# Substitutions in an antibody Fv designed against a Rieske domain-containing protein

The target was a Rieske domain-containing protein from a Poribacteria bacterium: MSDYTTVTKTSAIREGRGKAFTINGRRIAIFNENGEFCAVDNTCPHALGSLGRGRIRNGIAVCPVHGYAYDTKTGECQTDPRLRVRTYPVIVEDEEIKVEVKSDA

The starting Fv had these heavy (HC) and light (LC) variable domains, each numbered sequentially: VH: EVQLVESGGGLVQPGGSLRLSCAASGFNILFFIMHWVRQAPGKGLEWVASIMAILEETSYADSVKGRFTISADTSKNTAYLQMNSLRAEDTAVYYCARLESFALAYWGQGTLVTVSS VL: DIQMTQSPSSLSASVGDRVTITCRASQSISEGLAWYQQKPGKAPKLLIYSASKLASGVPSRFSGSRSGTDFTLTISSLQPEDFATYYCQQILYLTSTFGQGTKVEIK

Computed backbone of the complex, before any changes:
């Protein structure tokens, strides 16, 4: 609850797209699909690409480097089931996107 | 086991149309970039078109833009290449292939298209 | 558009020879290059991916390397079954370019 960070406004992330942010020292990609927002690790574990520079469709984020596809609800890679990304809780209040990244300290 | 089986090749006159199919098994085509690659008799390999079905994104070689359309029917796990306004220089064996890590690791057997008067 | 210049277009060599084939990209493609072997009447077979990584089941006499935009396929000791045509390929997301091929003939 106390670990939610206001990141940006909903208007900052285009429909079908993502954007990378640094939140509590972590690189996190936030995607907009149909006015719904989700957050996952920004680093694609396959080849270290930036997921935030990729696209999202039907809840699947696609890395722009090799096209590796991740389910944004579960974090599971659809392209290689051995890979996954962490997901983060997201809420939207007053057109502000807030992401929970629990503090290490 | 991953398998790709092309079909739909044959003899067609210049200006005609033909649709190639690439039936995939052992994986869900929705989540992979699929390629069509052709090889004219005695010639090298030429990339023709690509599709990422989950994103509905396609790309084409300049030699086929406006004449060829790549598509996918994920309910049949099949990719297609619709070829219109065919020319003699489109005569080739057409392969479908699946992209993995900057490489086409899986190829079909190919299907021959002959464009001749 | 990225062009791939492959050389030589053909070569003759004896069993046991070290064979080197090169491809040059017209611009930086990082490690985004693959090498294929193709025998007459067959689909291409992947040998090397990501410039230098050996594909599964491929003999260790095949290797790949990169220096800037120059890429090399090496066969350390040519075998009779290595008589084939070899292609490099660059892939950038949904676009791709093949080199023109190198025919390796056994002398």
């Amino acid at each position: 609850m106390s670990d939610y960070t206001t990141v940006t406004k909903t208007s900052a992330i285009r429909e079908g797209r993502g954007k990378a942010f640094t939140i509590n020292g972590r690189r996190i990609a936030i995607f907009n699909e149909n006015g719904e927002f989700c957050a996952v690790d920004n680093t694609c574990p396959h080849a270290l690409g930036s997921l935030g520079r990729g696209r999202i469709r039907n809840g699947i984020a696609v890395c722009p480097v090799h096209g590796y596809a991740y389910d944004t609800k579960t974090g599971e890679c659809q392209t290689d089931p051995r890979l996954r990304v962490r997901t983060y809780p997201v809420i939207v209040e007053d057109e502000e996107i807030k992401v929970e990244v629990k503090s290490d300290a | 086991e991953v398998q790709l089986v092309e079909s739909g090749g044959g003899l067609v006159q210049p200006g005609g149309s033909l649709r190639l199919s690439c039936a995939a098994s052992g994986f869900n085509i929705l989540f992979f970039i699929m390629h069509w690659v052709r090889q004219a008799p005695g010639k090298g390999l030429e990339w023709v078109a690509s599709i990422m079905a989950i994103l509905e994104e396609t790309s084409y070689a300049d030699s086929v833009k406006g004449r060829f359309t790549i598509s996918a029917d994920t309910s049949k796990n099949t990719a297609y290449l619709q070829m219109n306004s065919l020319r003699a220089e489109d005569t080739a064996v057409y392969y479908c292939a699946r992209l993995e890590s900057f490489a086409l690791a899986y190829w079909g057997q190919g299907t021959l298209v002959t464009v001749s008067s | 558009d990225i062009q791939m210049t492959q050389s030589p277009s053909s070569l003759s060599a004896s069993v046991g020879d070290r064979v080197t084939i090169t491809c040059r990209a017209s611009q930086s493609i990082s490690e985004g290059l693959a090498w294929y072997q193709q025998k007459p009447g067959k689909a291409p077979k992947l040998l090397i991916y990501s410039a230098s990584k050996l594909a599964s089941g491929v003999p260790s006499r095949f290797s790949g390397s990169r220096s800037g935009t120059d890429f090399t396929l090496t066969i350390s000791s040519l075998q009779p079954e290595d008589f084939a045509t070899y292609y490099c390929q660059q892939i950038l997301y949904l676009t791709s370019t093949f080199g023109q091929g190198t025919k390796v003939e056994i002398k």

All structures, and every gain, loss or lack of change in binding, were computational estimates rather than measurements.

1. Once HC Ile33Gly + HC Ser101Phe was made, the Fv was predicted to grip the target far more loosely than the starting design did. HC Ser101, in CDR-H3, had hydrogen-bonded to target His46, whereas HC Ile33, in CDR-H1, had no consistent partner. Phenylalanine cannot form that bond and glycine may have loosened CDR-H1, but the mutant could not be placed reliably on the target. The starting Fv remained the working design.

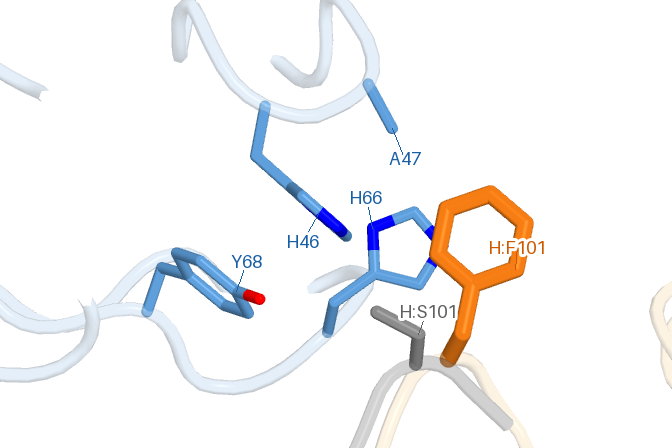
HC Ser101Phe, with the old side chain in gray, the new one in orange, and target His46, His66 and Tyr68 in blue. Dashes in these pictures mark polar contacts in a single prediction; some don't hold up in repeat predictions, and the text doesn't count them.

2. For HC Phe31Leu + HC Ile33Val + HC Leu55Thr, binding was expected to fall sharply. HC Phe31 had rested against target Ile60, Ala69 and Gln78, and HC Leu55, in CDR-H2, against target Arg55 and Val62. No clear binding mode emerged. All three side chains became smaller, so lost nonpolar packing was a plausible cause.

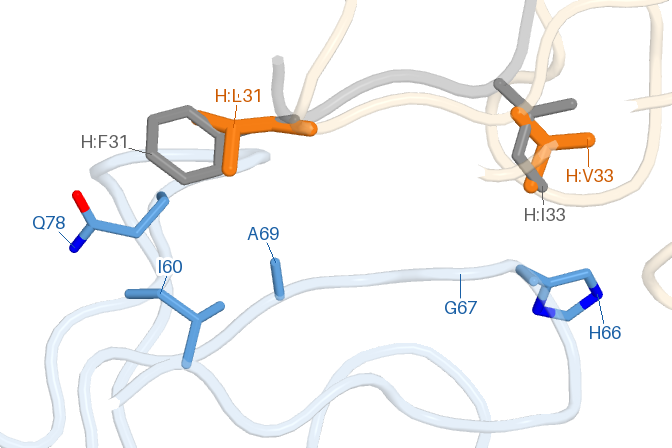
HC Phe31Leu + HC Ile33Val, with target Ile60, His66, Ala69 and Gln78.

3. Here HC Ile54Leu + HC Phe102Leu greatly lowered predicted binding. HC Ile54 had lain against target Ile60 and made a backbone hydrogen bond to target Arg57, while HC Phe102 had contacted target His66. Altered branching at the first site or loss of the ring at the second could have spoiled the fit, but the complex was too uncertain to tell.

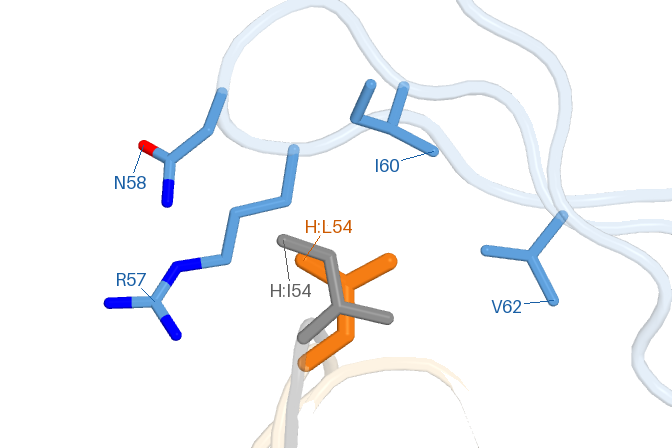
HC Ile54Leu, with target Arg57, Ile60 and Val62.

4. HC Glu56Asp was computed to be unfavorable for binding. The CDR-H2 glutamate had lain alongside target Arg57 and formed a salt bridge with it. Aspartate keeps the charge but is one methylene shorter, which suggested that reach mattered, although the mutant gave no dependable structure in which to check this.

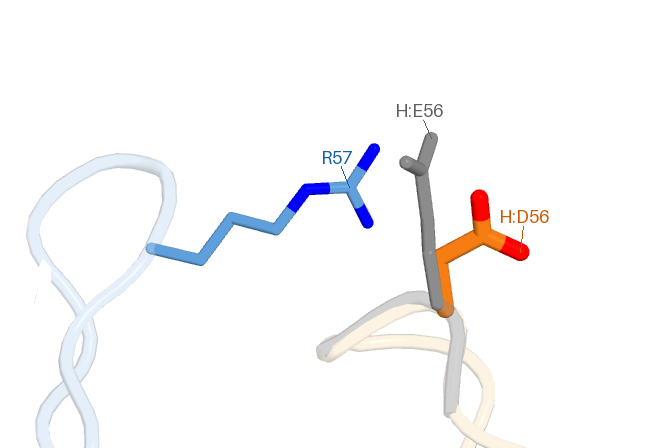
HC Glu56Asp, with target Arg57.

5. The HC Ala53Tyr + HC Ser101Ile substitutions strongly reduced modelled affinity. HC Ala53 had only grazed target Arg57, and a tyrosine there may have crowded CDR-H2. Isoleucine removed the hydroxyl with which HC Ser101 could bond to target His46. The position of this mutant on the target was unresolved.

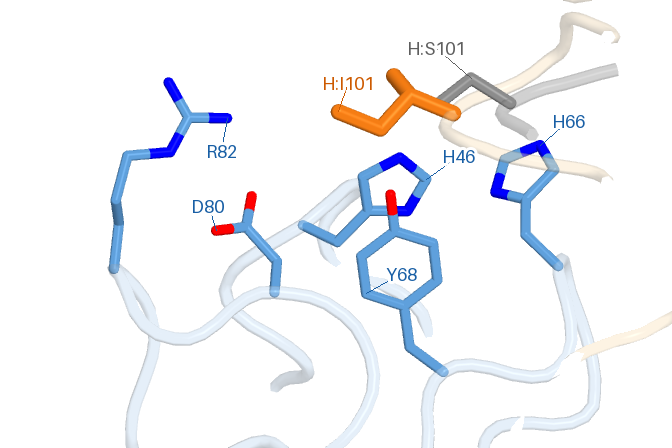
HC Ser101Ile, with target His46, His66 and Tyr68.

6. With HC Phe102Arg introduced, the predicted affinity of the Fv fell. The phenyl ring had leaned on target His66, and no well-defined complex was obtained with arginine. A long, positively charged side chain may have been a poor neighbor for that histidine.

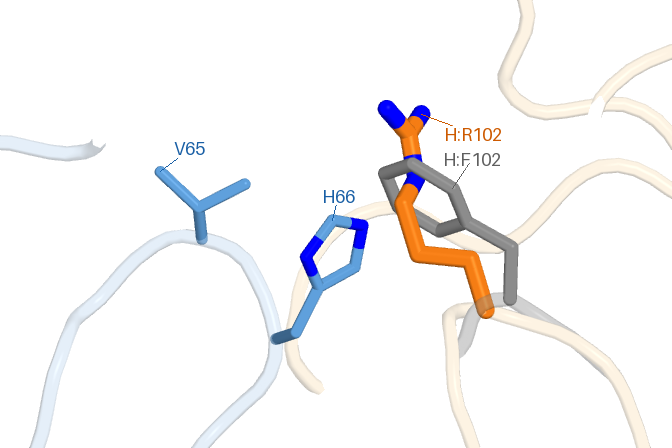
HC Phe102Arg, with target Val65 and His66.

7. Once LC Tyr93Phe was made, the Fv was expected to hold the target more loosely than the working design did. This CDR-L3 tyrosine had brushed target Pro64, and phenylalanine made similarly faint contact with target Val62 and Pro64. These contacts did not explain the cost of removing the hydroxyl.

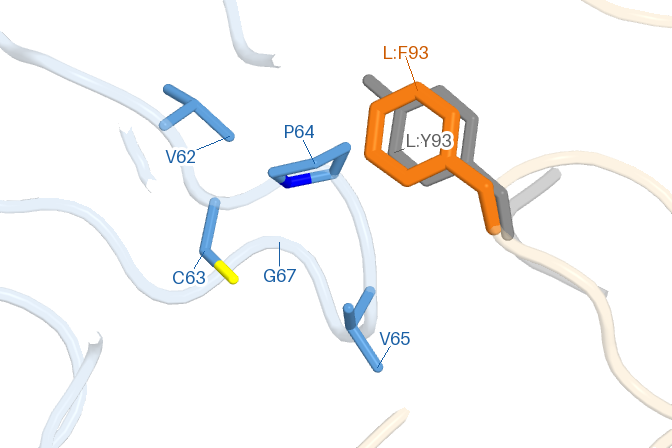
LC Tyr93Phe, with target Val62, Pro64 and Val65.

8. For HC Phe31Leu + HC Ile54Phe, the model anticipated a steep fall in binding. Both original residues had packed against target Ile60, and the mutant had no convincing bound arrangement. Shrinking one side chain while enlarging the other probably disturbed their shared fit, suggesting that hydrophobicity alone was insufficient.

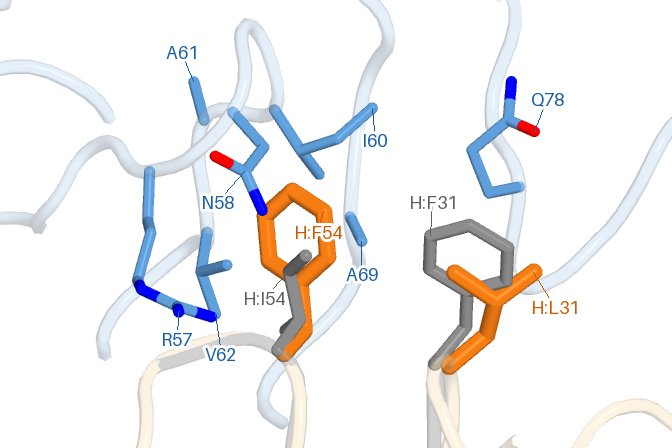
HC Phe31Leu + HC Ile54Phe, laid onto the working design's pose, with target Arg57, Ile60, Ala69 and Gln78.

9. Here HC Ser101Arg + HC Phe102Tyr lowered computed binding. Tyrosine preserved the packing against target His66, while arginine lay against target His46 without the hydrogen bond that serine had made. That loss or the added positive charge may have been responsible, although the two substitutions were not separated.

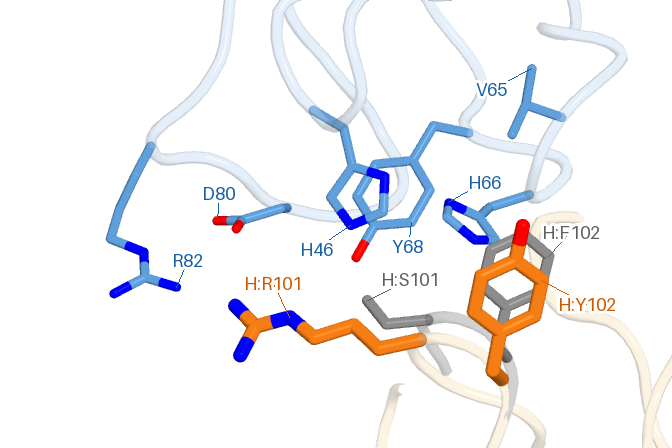
HC Ser101Arg + HC Phe102Tyr, with target His46, His66 and Tyr68.

10. HC Phe102Asp was predicted to be highly favorable for binding. Aspartate still sat against target His66, and contacts appeared elsewhere: backbone hydrogen bonds from HC Phe31 to target Thr79 and from HC Ser101 to target Tyr68, and packing of LC Tyr93 against target Pro64. A short acidic side chain may have complemented the histidine and let the Fv settle closer. This mutant became the working design.

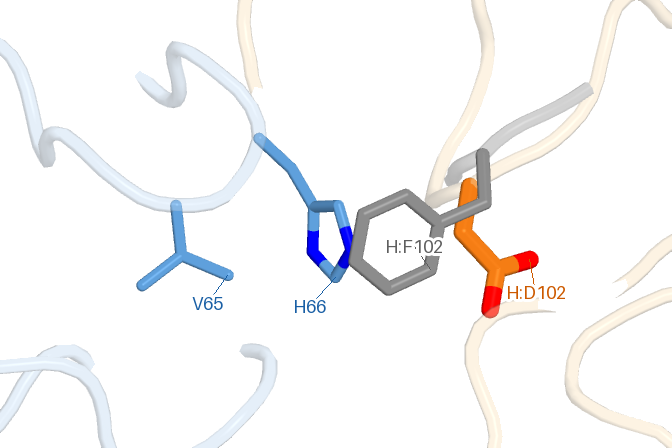
HC Phe102Asp, with target Val65 and His66.

11. The HC Met52Arg + HC Asp102Pro substitutions severely reduced predicted affinity. Methionine had packed against target Val62, whereas arginine only skimmed target Val62, His66 and Gly67. Proline kept no consistent contact, and HC Ser101 met target His66 instead, giving up its hydrogen bonds to target His46 and Tyr68. HC Glu57 also lost its packing against target Arg55. Either a charge at a nonpolar site or a constrained CDR-H3 backbone could have caused this disruption.

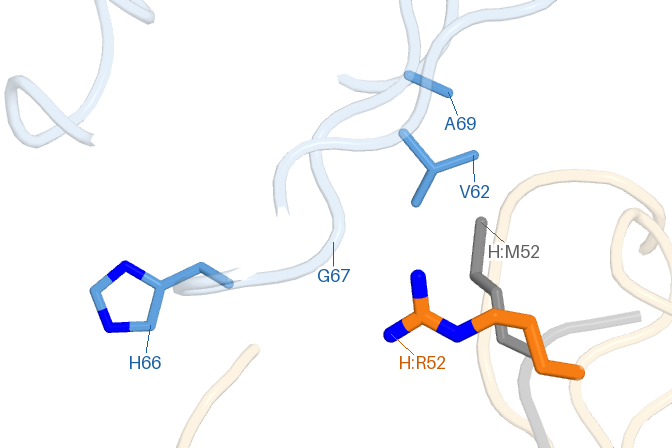
HC Met52Arg, with target Val62, His66 and Gly67.

12. With HC Phe31Asn + HC Leu99Phe introduced, modelled affinity dropped steeply. HC Phe31 had covered target Ile60 and Gln78, a role for which the small, polar asparagine seemed ill suited. HC Leu99 had only just reached target His66, and a ring there may have crowded CDR-H3. No trustworthy complex was available to distinguish these effects.

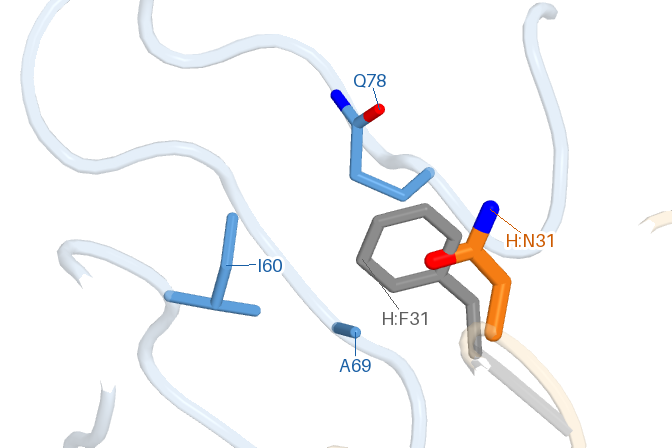
HC Phe31Asn, laid onto the working design's pose, with target Ile60, Ala69 and Gln78.

13. Once HC Glu100Gln + HC Ser101Gly + LC Glu31Asn was made, the Fv was predicted to grip the target about as tightly as the working design did. Glutamine hydrogen-bonded to target Tyr68, which glutamate had scarcely contacted. Glycine retained the backbone bond to target Tyr68 but lost the bond to target His46, and LC residue 31 had no regular partner in either form. The gain and loss may have cancelled, and the mutant was not carried forward.

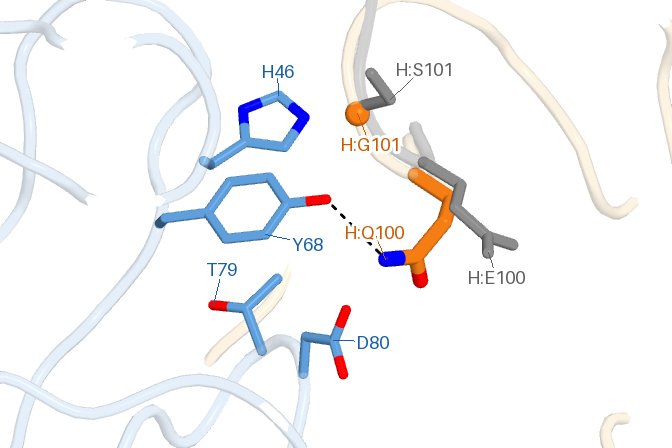
HC Glu100Gln + HC Ser101Gly, with target His46, Tyr68 and Thr79.

14. For HC Ile54Val + HC Leu55Arg + HC Glu57Met, binding was expected to decline greatly. Valine shortened the side chain facing target Ile60, arginine replaced a leucine that had lain against target Arg55 and Val62, and methionine removed the salt-bridge partner of target Arg55. Charge repulsion and poorer packing were plausible causes, but the mutant's orientation on the target remained undefined.

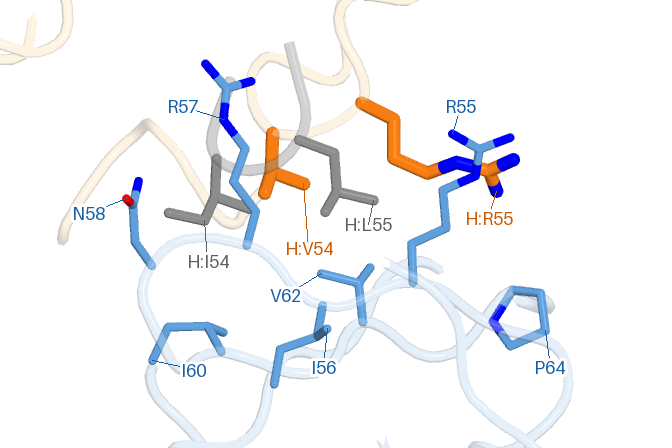
HC Ile54Val + HC Leu55Arg, with target Arg55, Arg57, Ile60 and Val62.

15. Here HC Leu99Gln + HC Ser101Gly + LC Gly32Asp raised predicted binding. The new CDR-L1 aspartate hydrogen-bonded to target His66, where glycine had made no lasting contact. HC Gln99, like leucine, only grazed that histidine, and HC Gly101 kept the backbone bond to target Tyr68 while forfeiting the bond to target His46. The added bond offered a possible explanation, although no substitution was tested alone. All three entered the working design.

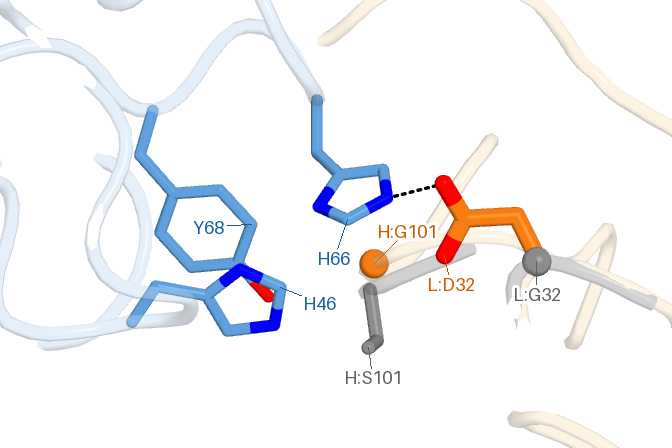
HC Ser101Gly + LC Gly32Asp, with target His46, His66 and Tyr68.

16. HC Phe31Tyr + LC Tyr93Asn was computed to be unfavorable for binding. HC Tyr31 reproduced the packing against target Ile60 and Gln78 and the backbone bond to target Thr79. LC Asn93, however, hardly reached target Pro64, on which tyrosine had rested. Losing that contact was the more visible change, but a cost from the new hydroxyl on HC Tyr31 could not be excluded.

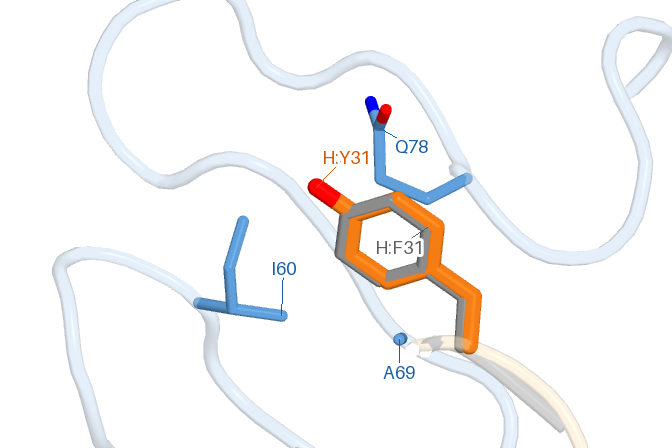
HC Phe31Tyr, with target Ile60, Ala69 and Gln78.

17. The HC Glu100Gln + LC Ile91Ala substitutions enhanced modelled affinity. Where glutamate had only brushed target Tyr68, glutamine hydrogen-bonded to it and to the backbone of target Thr79, perhaps because an amide can donate as well as accept hydrogen bonds. LC Ala91 lightly touched target His66, whereas isoleucine had lacked a stable contact. Because HC Glu100Gln had also been part of the neutral mutant 13, its value may have depended on its neighbors. Both substitutions joined the working design.

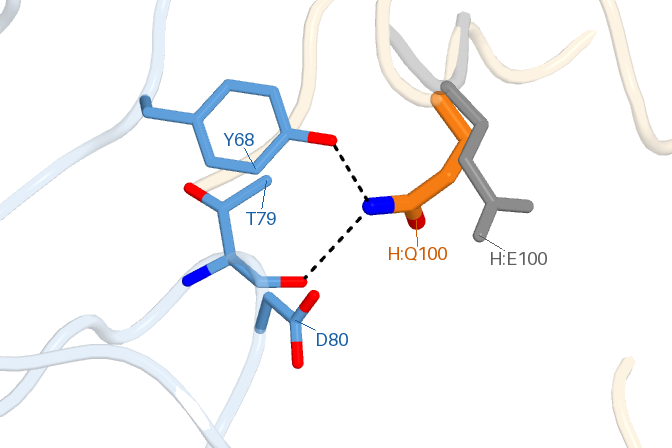
HC Glu100Gln, with target Tyr68, Thr79 and Asp80.

18. With HC Ile33Arg introduced, predicted affinity fell sharply. Isoleucine had made glancing contact with target His66 and Gly67, and arginine found no steady partner. HC Leu55 gained a backbone hydrogen bond to target Arg55, but HC Phe31 lost its bond to target Thr79 and HC Glu57 its packing against target Arg55. The long, charged side chain apparently shifted the surrounding interface, and it was not retained.

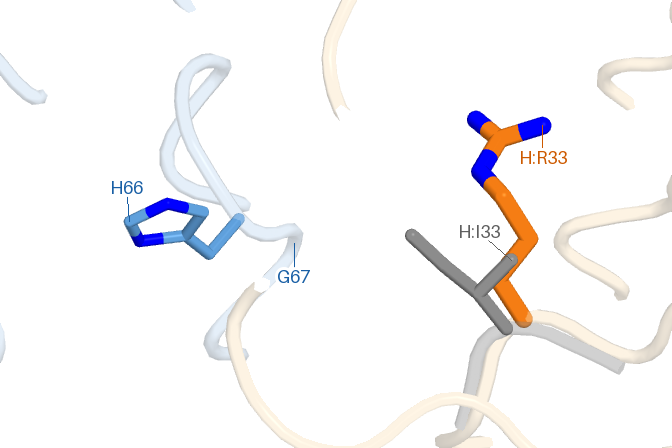
HC Ile33Arg, with target His66 and Gly67.

The best design overall was mutant 17, which was predicted to bind far better than the starting Fv and had a well-defined modelled interface. It carried HC Leu99Gln + HC Glu100Gln + HC Ser101Gly + HC Phe102Asp + LC Gly32Asp + LC Ile91Ala.

Its sequence was: VH: EVQLVESGGGLVQPGGSLRLSCAASGFNILFFIMHWVRQAPGKGLEWVASIMAILEETSYADSVKGRFTISADTSKNTAYLQMNSLRAEDTAVYYCARQQGDALAYWGQGTLVTVSS VL: DIQMTQSPSSLSASVGDRVTITCRASQSISEDLAWYQQKPGKAPKLLIYSASKLASGVPSRFSGSRSGTDFTLTISSLQPEDFATYYCQQALYLTSTFGQGTKVEIK

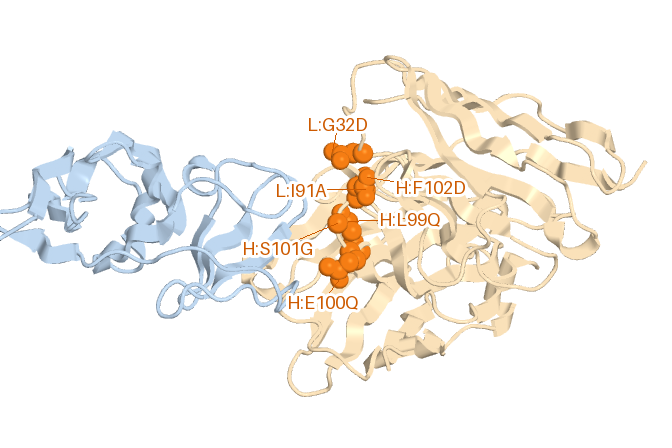
The whole final complex, with the target in pale blue, the Fv in pale orange and the side chains that differ from the start as orange spheres.

The predictions favored keeping the nonpolar contacts of CDR-H1 and CDR-H2: HC Phe31 and Ile54 against target Ile60, HC Phe32 against target Thr79, and HC Met52 and Leu55 against target Val62. Beside these, they favored long acidic side chains, with HC Glu56 and Glu57 pairing with target Arg57 and Arg55, respectively. Around target His66 and Tyr68, the preference was for small or polar residues. HC Asp102 was the only gain isolated to one substitution, while HC Gln100, HC Gly101 and LC Asp32 made hydrogen bonds within favorable combinations. Tyrosine was preferred at LC position 93, where it finally lay against target Pro64 and Gly67 and shared a main-chain hydrogen bond with target Val65.

The predictions disfavored arginine at HC position 33 or 102, a shorter acid at HC position 56 and removal of the LC Tyr93 hydroxyl. On the evidence of combined substitutions only, they also disfavored bulky residues at HC position 101 and reshaping or charging the nonpolar surface facing target Ile60 and Val62.